# Nanobody edits against a bacterial DUF3795 domain-containing protein

Target sequence: MRNMIAYCGLDCEKCDAYLATINDDQALREKTAKLWAELNNAPILPEHINCEGCRVDGIKTVHCDSLCGIRQCALKKDVETCGDCPDMESCQTVGEIISNNPDALKNLRG

Starting nanobody, numbered sequentially along the chain: QVQLVESGGGMVQPGGSLRLSCAASGFTFSNLYMSWVRRAPGKGPEWVSVINKGGDTTIYADSVEGRFTISRDNAKNTLYLQMNSLKPEDTALYYCARLLFYFMYHAYDYWGQGTQVTVSS

All structures here are modelled, and all effects on binding are predicted from them rather than measured.

## Y105N

In the binder's CDR3, Y105 lies against target L10, D11 and C15 and hydrogen-bonds to the D11 backbone. How does asparagine compare?

Result: Predicted affinity is far lower, so the starting sequence remains the working design. The candidate cannot be placed reliably on the target. Asparagine is probably too short to supply either the ring's packing or its hydrogen bond.

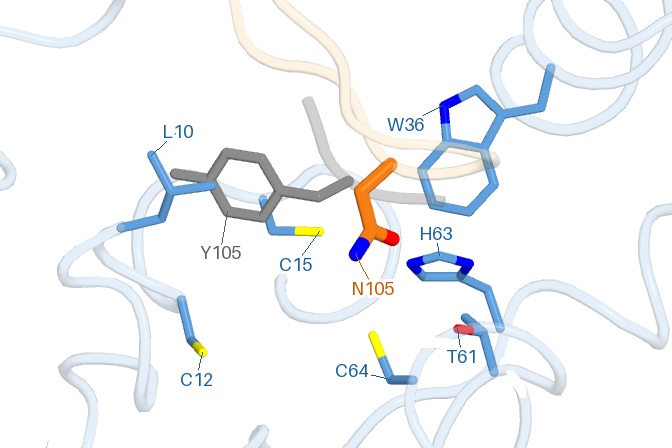
Y105N near target L10, C15 and W36, with the old side chain gray, the new one orange and target residues blue. Dashes in these pictures mark polar contacts in a single prediction; the text counts only contacts that most of the models share.

## M104N

The neighboring CDR3 residue, M104, touches target W36, T61 and H63. What does asparagine do here?

Result: This candidate is expected to be a much weaker binder and is dropped. Its contacts are uncertain, but a short amide plausibly leaves the space beside the target's rings unfilled.

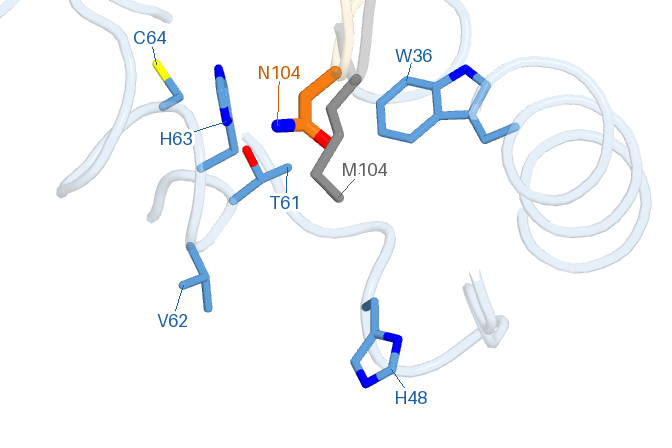
M104N among target W36, T61 and H63.

## L100T

Binder L100, early in CDR3, rests against target N101. What follows from a change to threonine?

Result: The edit is predicted to be deleterious, and leucine stays. No dependable binding geometry emerges. Threonine is shorter and more polar, so it may cover less of the target surface.

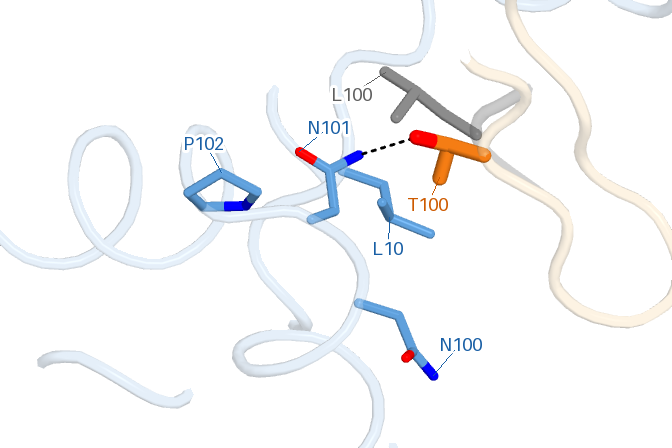
L100T beside target L10, N100 and N101.

## V50Q

V50 in the binder's CDR2 meets target L35. How does glutamine fare in its place?

Result: The candidate is far inferior by the score and is set aside. Its placement is unresolved, though a longer, polar side chain seems ill suited to a compact contact with a leucine.

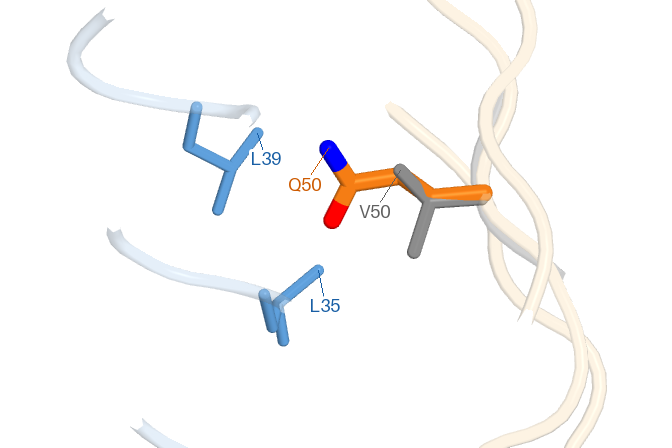
V50Q overlaid on the working design's pose, with target L35 and L39.

## Y102D

The ring of binder Y102, in CDR3, contacts target L10 and I97. What is the effect of aspartate?

Result: Predicted affinity falls sharply, and tyrosine is retained. The modelled complex is too uncertain to read. A likely cost is stripping water from a negative charge beside hydrophobic residues that offer it no partner.

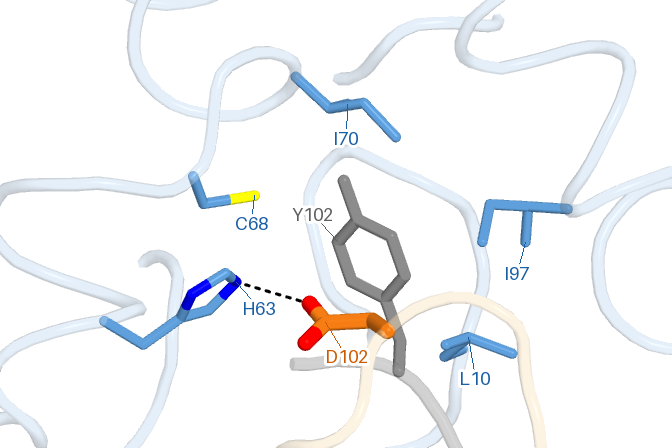
Y102D near target L10, I70 and I97.

## Y105H

Binder Y105 touches target L10, D11 and C15, with a hydrogen bond to the D11 backbone. How does histidine, another polar aromatic, perform?

Result: The edit is predicted to be strongly deleterious and is not kept. No trustworthy contacts are available, but the smaller ring probably cannot reach as far as the tyrosine hydroxyl.

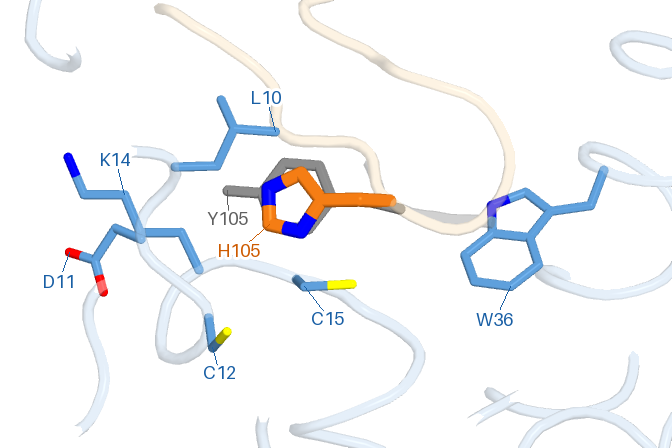
Y105H with target L10, D11 and C15.

## L32Y

In CDR1, binder L32 sits against target N100 and P102. What happens when it becomes tyrosine?

Result: A weaker binder is expected, so the working design is unchanged. The binding arrangement is unclear, and the bulkier ring may be awkward to accommodate here.

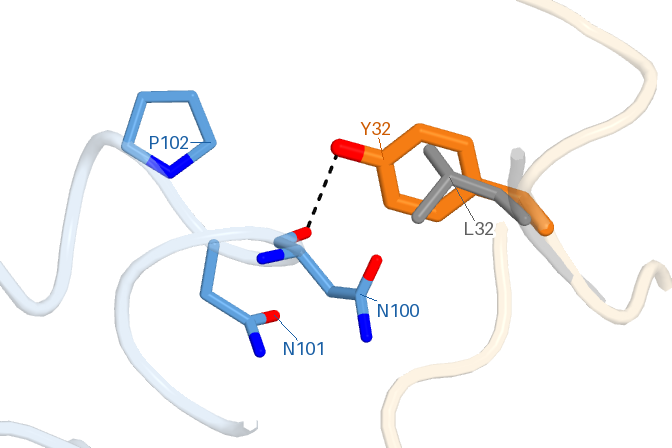
L32Y next to target N100, N101 and P102.

## Y105F

Binder Y105 contacts target L10, D11 and C15, and its hydroxyl bonds to the D11 backbone. What if phenylalanine removes only that hydroxyl?

Result: Predicted affinity is lower, though by less than with asparagine or histidine, and tyrosine stays. The candidate's contacts are unsettled, but the comparison suggests that both the six-membered ring and its hydroxyl contribute.

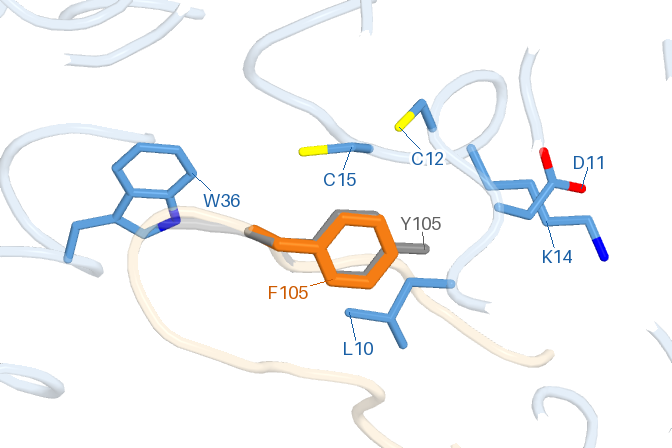
Y105F beside target L10, D11 and C15.

## Y105M

How does flexible, hydrophobic methionine compare with the binder's Y105 ring against target L10, D11 and C15?

Result: By the score it is greatly inferior, and it is discarded. Modelling yields no reliable complex. Methionine lacks both the flat ring and the hydroxyl, so hydrophobicity alone appears insufficient.

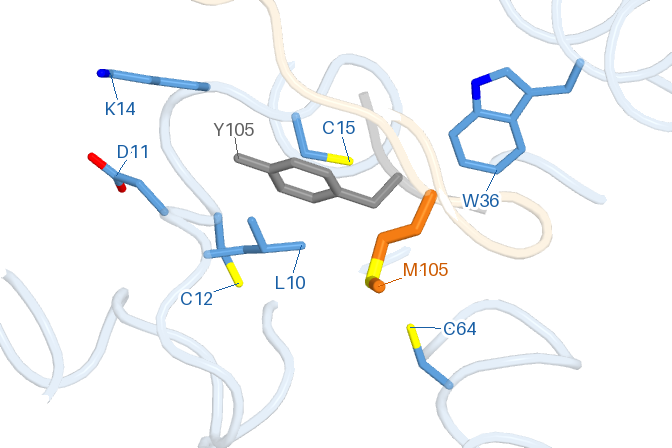
Y105M near target L10, D11, C15 and W36.

## Y102V

Binder Y102 lies against target L10 and I97. What does the small, nonpolar valine do there?

Result: The edit is predicted to be deleterious, less so than aspartate, and is not adopted. Its geometry is in doubt. Valine presumably gives up contact area while avoiding the cost of a buried charge.

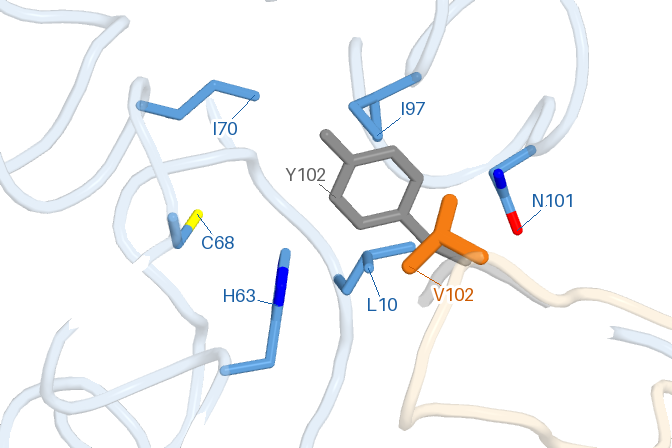
Y102V among target L10, I70 and I97.

## M104H

Binder M104 occupies the space by target W36, T61 and H63. How does histidine fare in this CDR3 position?

Result: Predicted affinity is higher, and M104H enters the working design. H104 keeps those contacts, reaches target I44 and hydrogen-bonds to target T61. Given the asparagine outcome, the likely advantage is a polar group carried on a ring large enough to fill the site.

Elsewhere, the backbone of binder F103 gains a hydrogen bond to target N40. Binder K53 loses its hydrogen bond to target N100, and binder L32 and H106 lose their packing against target P102 and W36, respectively.

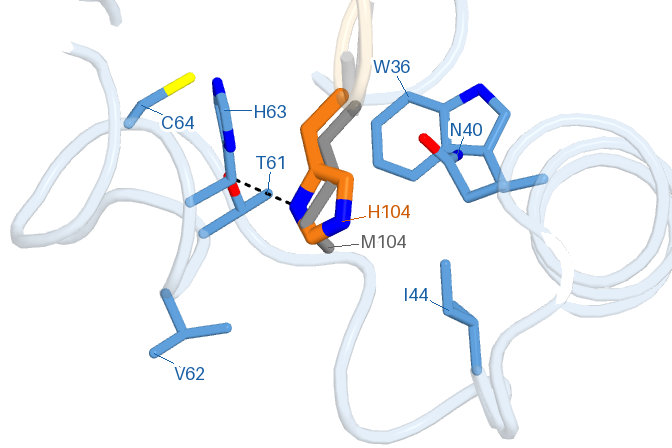
M104H surrounded by target W36, I44, T61 and H63.

## H106K

In CDR3, binder H106 hydrogen-bonds to target D16 and W36, pairs backbone to backbone with D16, and also touches target T32 and L35. What does lysine bring next to that aspartate?

Result: The candidate is expected to be a far weaker binder than the working design, which keeps H106. Its bound position is uncertain. A positive charge probably cannot replace a compact ring that bonds to separate partners at once.

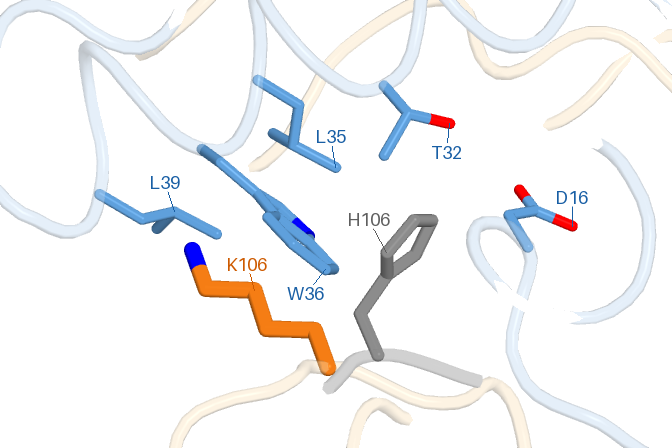
H106K overlaid on the working design's pose, with target D16, T32, L35 and W36.

## F101L

In the working design, CDR3 residue F101 leans on target L39. How does leucine compare?

Result: Predicted affinity is much lower, and phenylalanine remains. There is no reliable structure to explain so large an effect, although the ring's size or flat shape may matter.

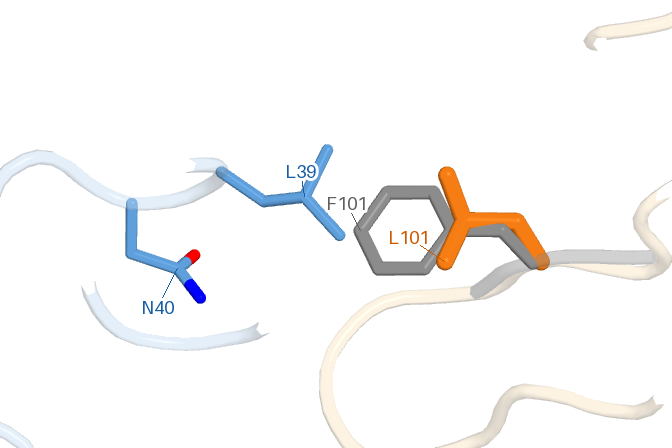
F101L beside target L39 and N40.

## Y102S

Binder Y102 now contacts target I70 and I97. What is the effect of serine?

Result: The candidate is inferior by the score and is not carried forward. S102 only grazes target L10 and I97. Binder L32 regains its contact with target P102, and binder K53 its hydrogen bond to target N100, but these apparently do not offset the missing ring.

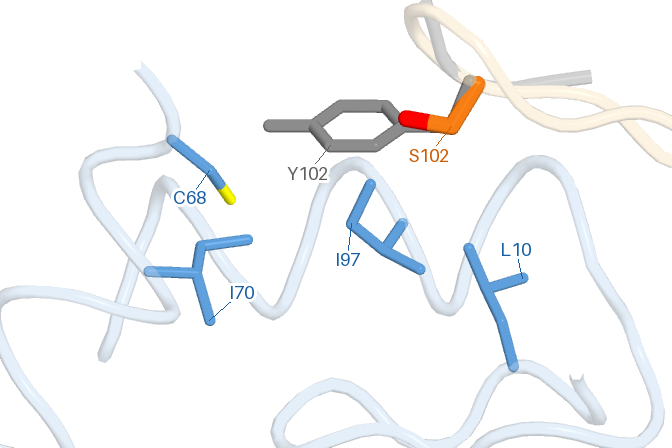
Y102S with target L10, I70 and I97.

## L100N

Binder L100 still touches target N101. What happens with asparagine, similar in size but polar?

Result: This edit is predicted to be highly deleterious, so leucine is kept. The new contacts cannot be established. Together with the threonine outcome, this suggests the position needs nonpolar bulk despite its polar neighbor.

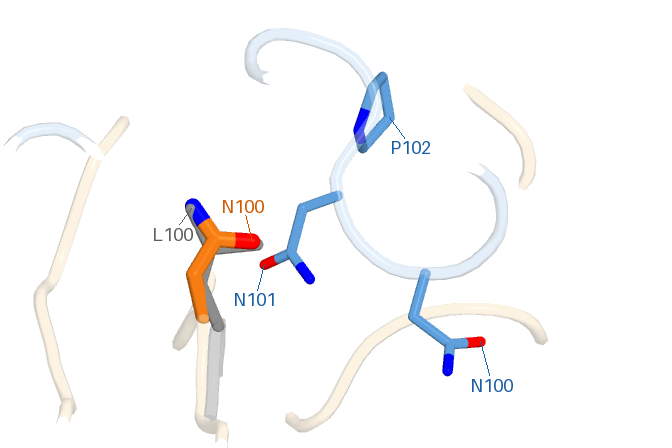
Binder edit L100N near target N100, N101 and P102.

## F101R

How does arginine perform in place of binder F101, whose ring meets target L39?

Result: A much weaker binder is expected, and the edit is rejected. The complex is poorly defined, but a flexible, charged side chain is probably a poor match for the target leucine.

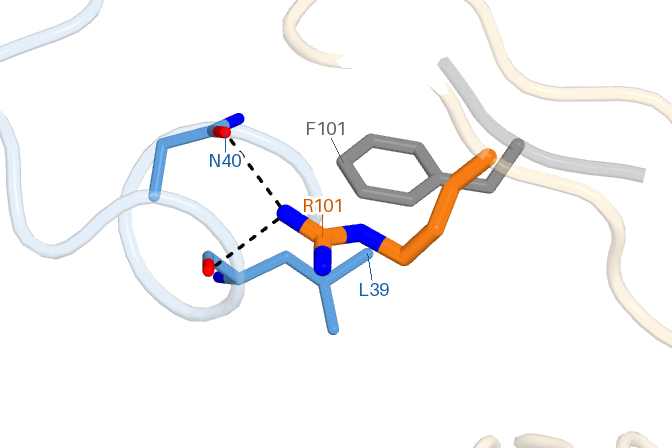
F101R next to target L39 and N40.

## A107S

A107, late in the binder's CDR3, touches target K14. What comes of adding a hydroxyl with serine?

Result: The edit is predicted to be beneficial, making the working design M104H + A107S. S107 touches the same lysine and forms no new hydrogen bond to the target, so the contacts do not explain the gain.

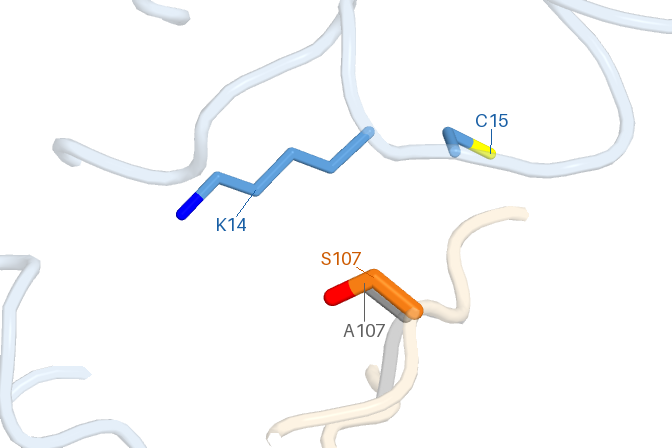
A107S beside target K14 and C15.

## L32I

Binder L32 in CDR1 now makes only glancing contact with target N100. How does its isomer, isoleucine, compare?

Result: The candidate is superior by the score, and L32I joins the working design. I32 still only brushes target N100. Elsewhere, binder L100 gains contact with target L10, while binder E46 loses its packing and salt bridge with target K31. Binder W47 now bonds to K31 through its own backbone, replacing a bond to the K31 backbone. A small shift in seating may be responsible, since the local contact offers no explanation.

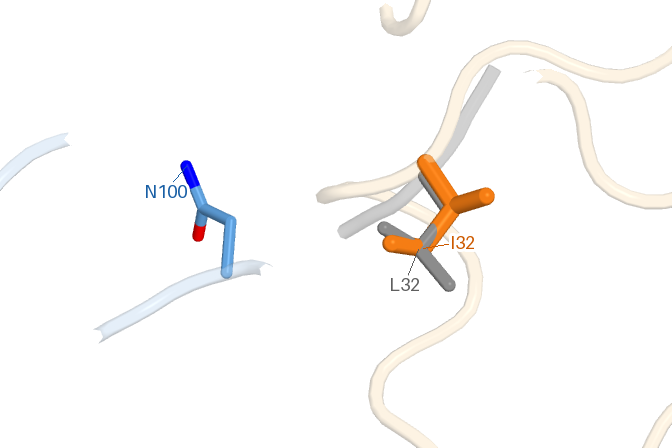
L32I near target N100.

## Y105I

Binder Y105 retains its contacts with target L10, D11 and C15 and its bond to the D11 backbone. What does isoleucine do here?

Result: Predicted affinity is far lower, and tyrosine stays. No credible bound arrangement emerges. As with methionine, an aliphatic side chain seems unable to stand in for the ring and hydroxyl.

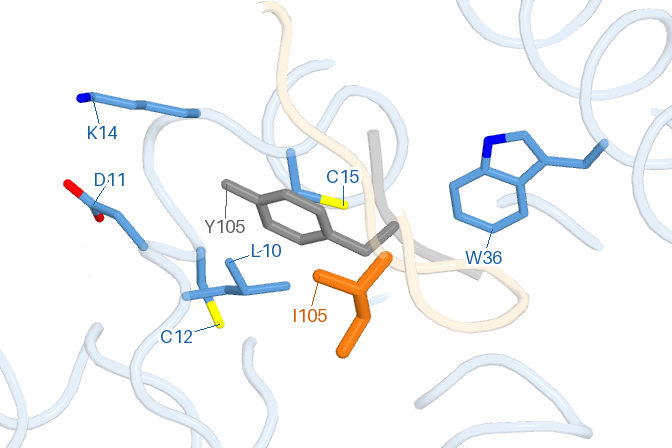
Y105I among target L10, D11 and C15.

## L32I + M104H + A107S

The best design overall combines these edits, and its predicted affinity is far higher than that of the starting nanobody. Its interface is modelled with confidence.

Final sequence: QVQLVESGGGMVQPGGSLRLSCAASGFTFSNIYMSWVRRAPGKGPEWVSVINKGGDTTIYADSVEGRFTISRDNAKNTLYLQMNSLKPEDTALYYCARLLFYFHYHSYDYWGQGTQVTVSS

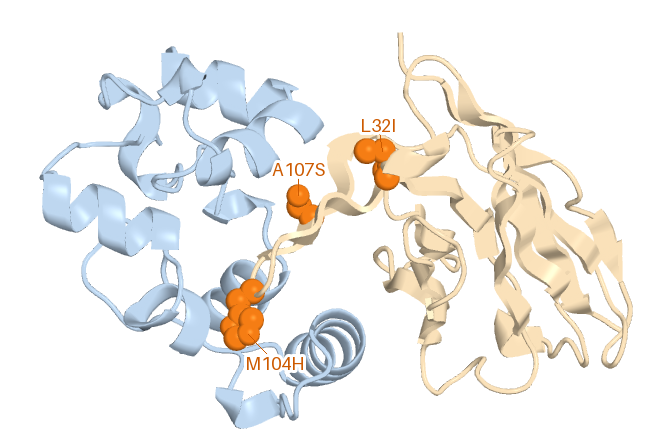
The final complex, with the target pale blue, the binder pale orange and the side chains of L32I + M104H + A107S as orange spheres.

## What this target wants from a binder

The predictions favor an interface carried by an aromatic-rich CDR3. Binder position 104 does best with histidine, which fits against target W36, I44 and H63 and bonds to T61. Position 105 favors tyrosine, lying along target L10 and C15 and bonding to the D11 backbone. Position 106 favors histidine, linking target D16 and W36.

Around these, the predictions favor hydrophobic contacts: binder L100 against target L10 and N101, binder F101 against target L39, binder Y102 against target I70 and I97, and binder V50 against target L35. Binder S107 and I32 are also preferred, for less clear reasons. Framework residues D62 and E65 form modelled salt bridges with target K34, though no edit tests them.

The predictions argue against shrinking the rings at binder positions 101, 102 and 105, placing charges at 101, 102 or 106, putting amides at 50, 100 or 104, and enlarging 32 to tyrosine. In the core of this interface, polar groups appear most useful on side chains that also fill the available space.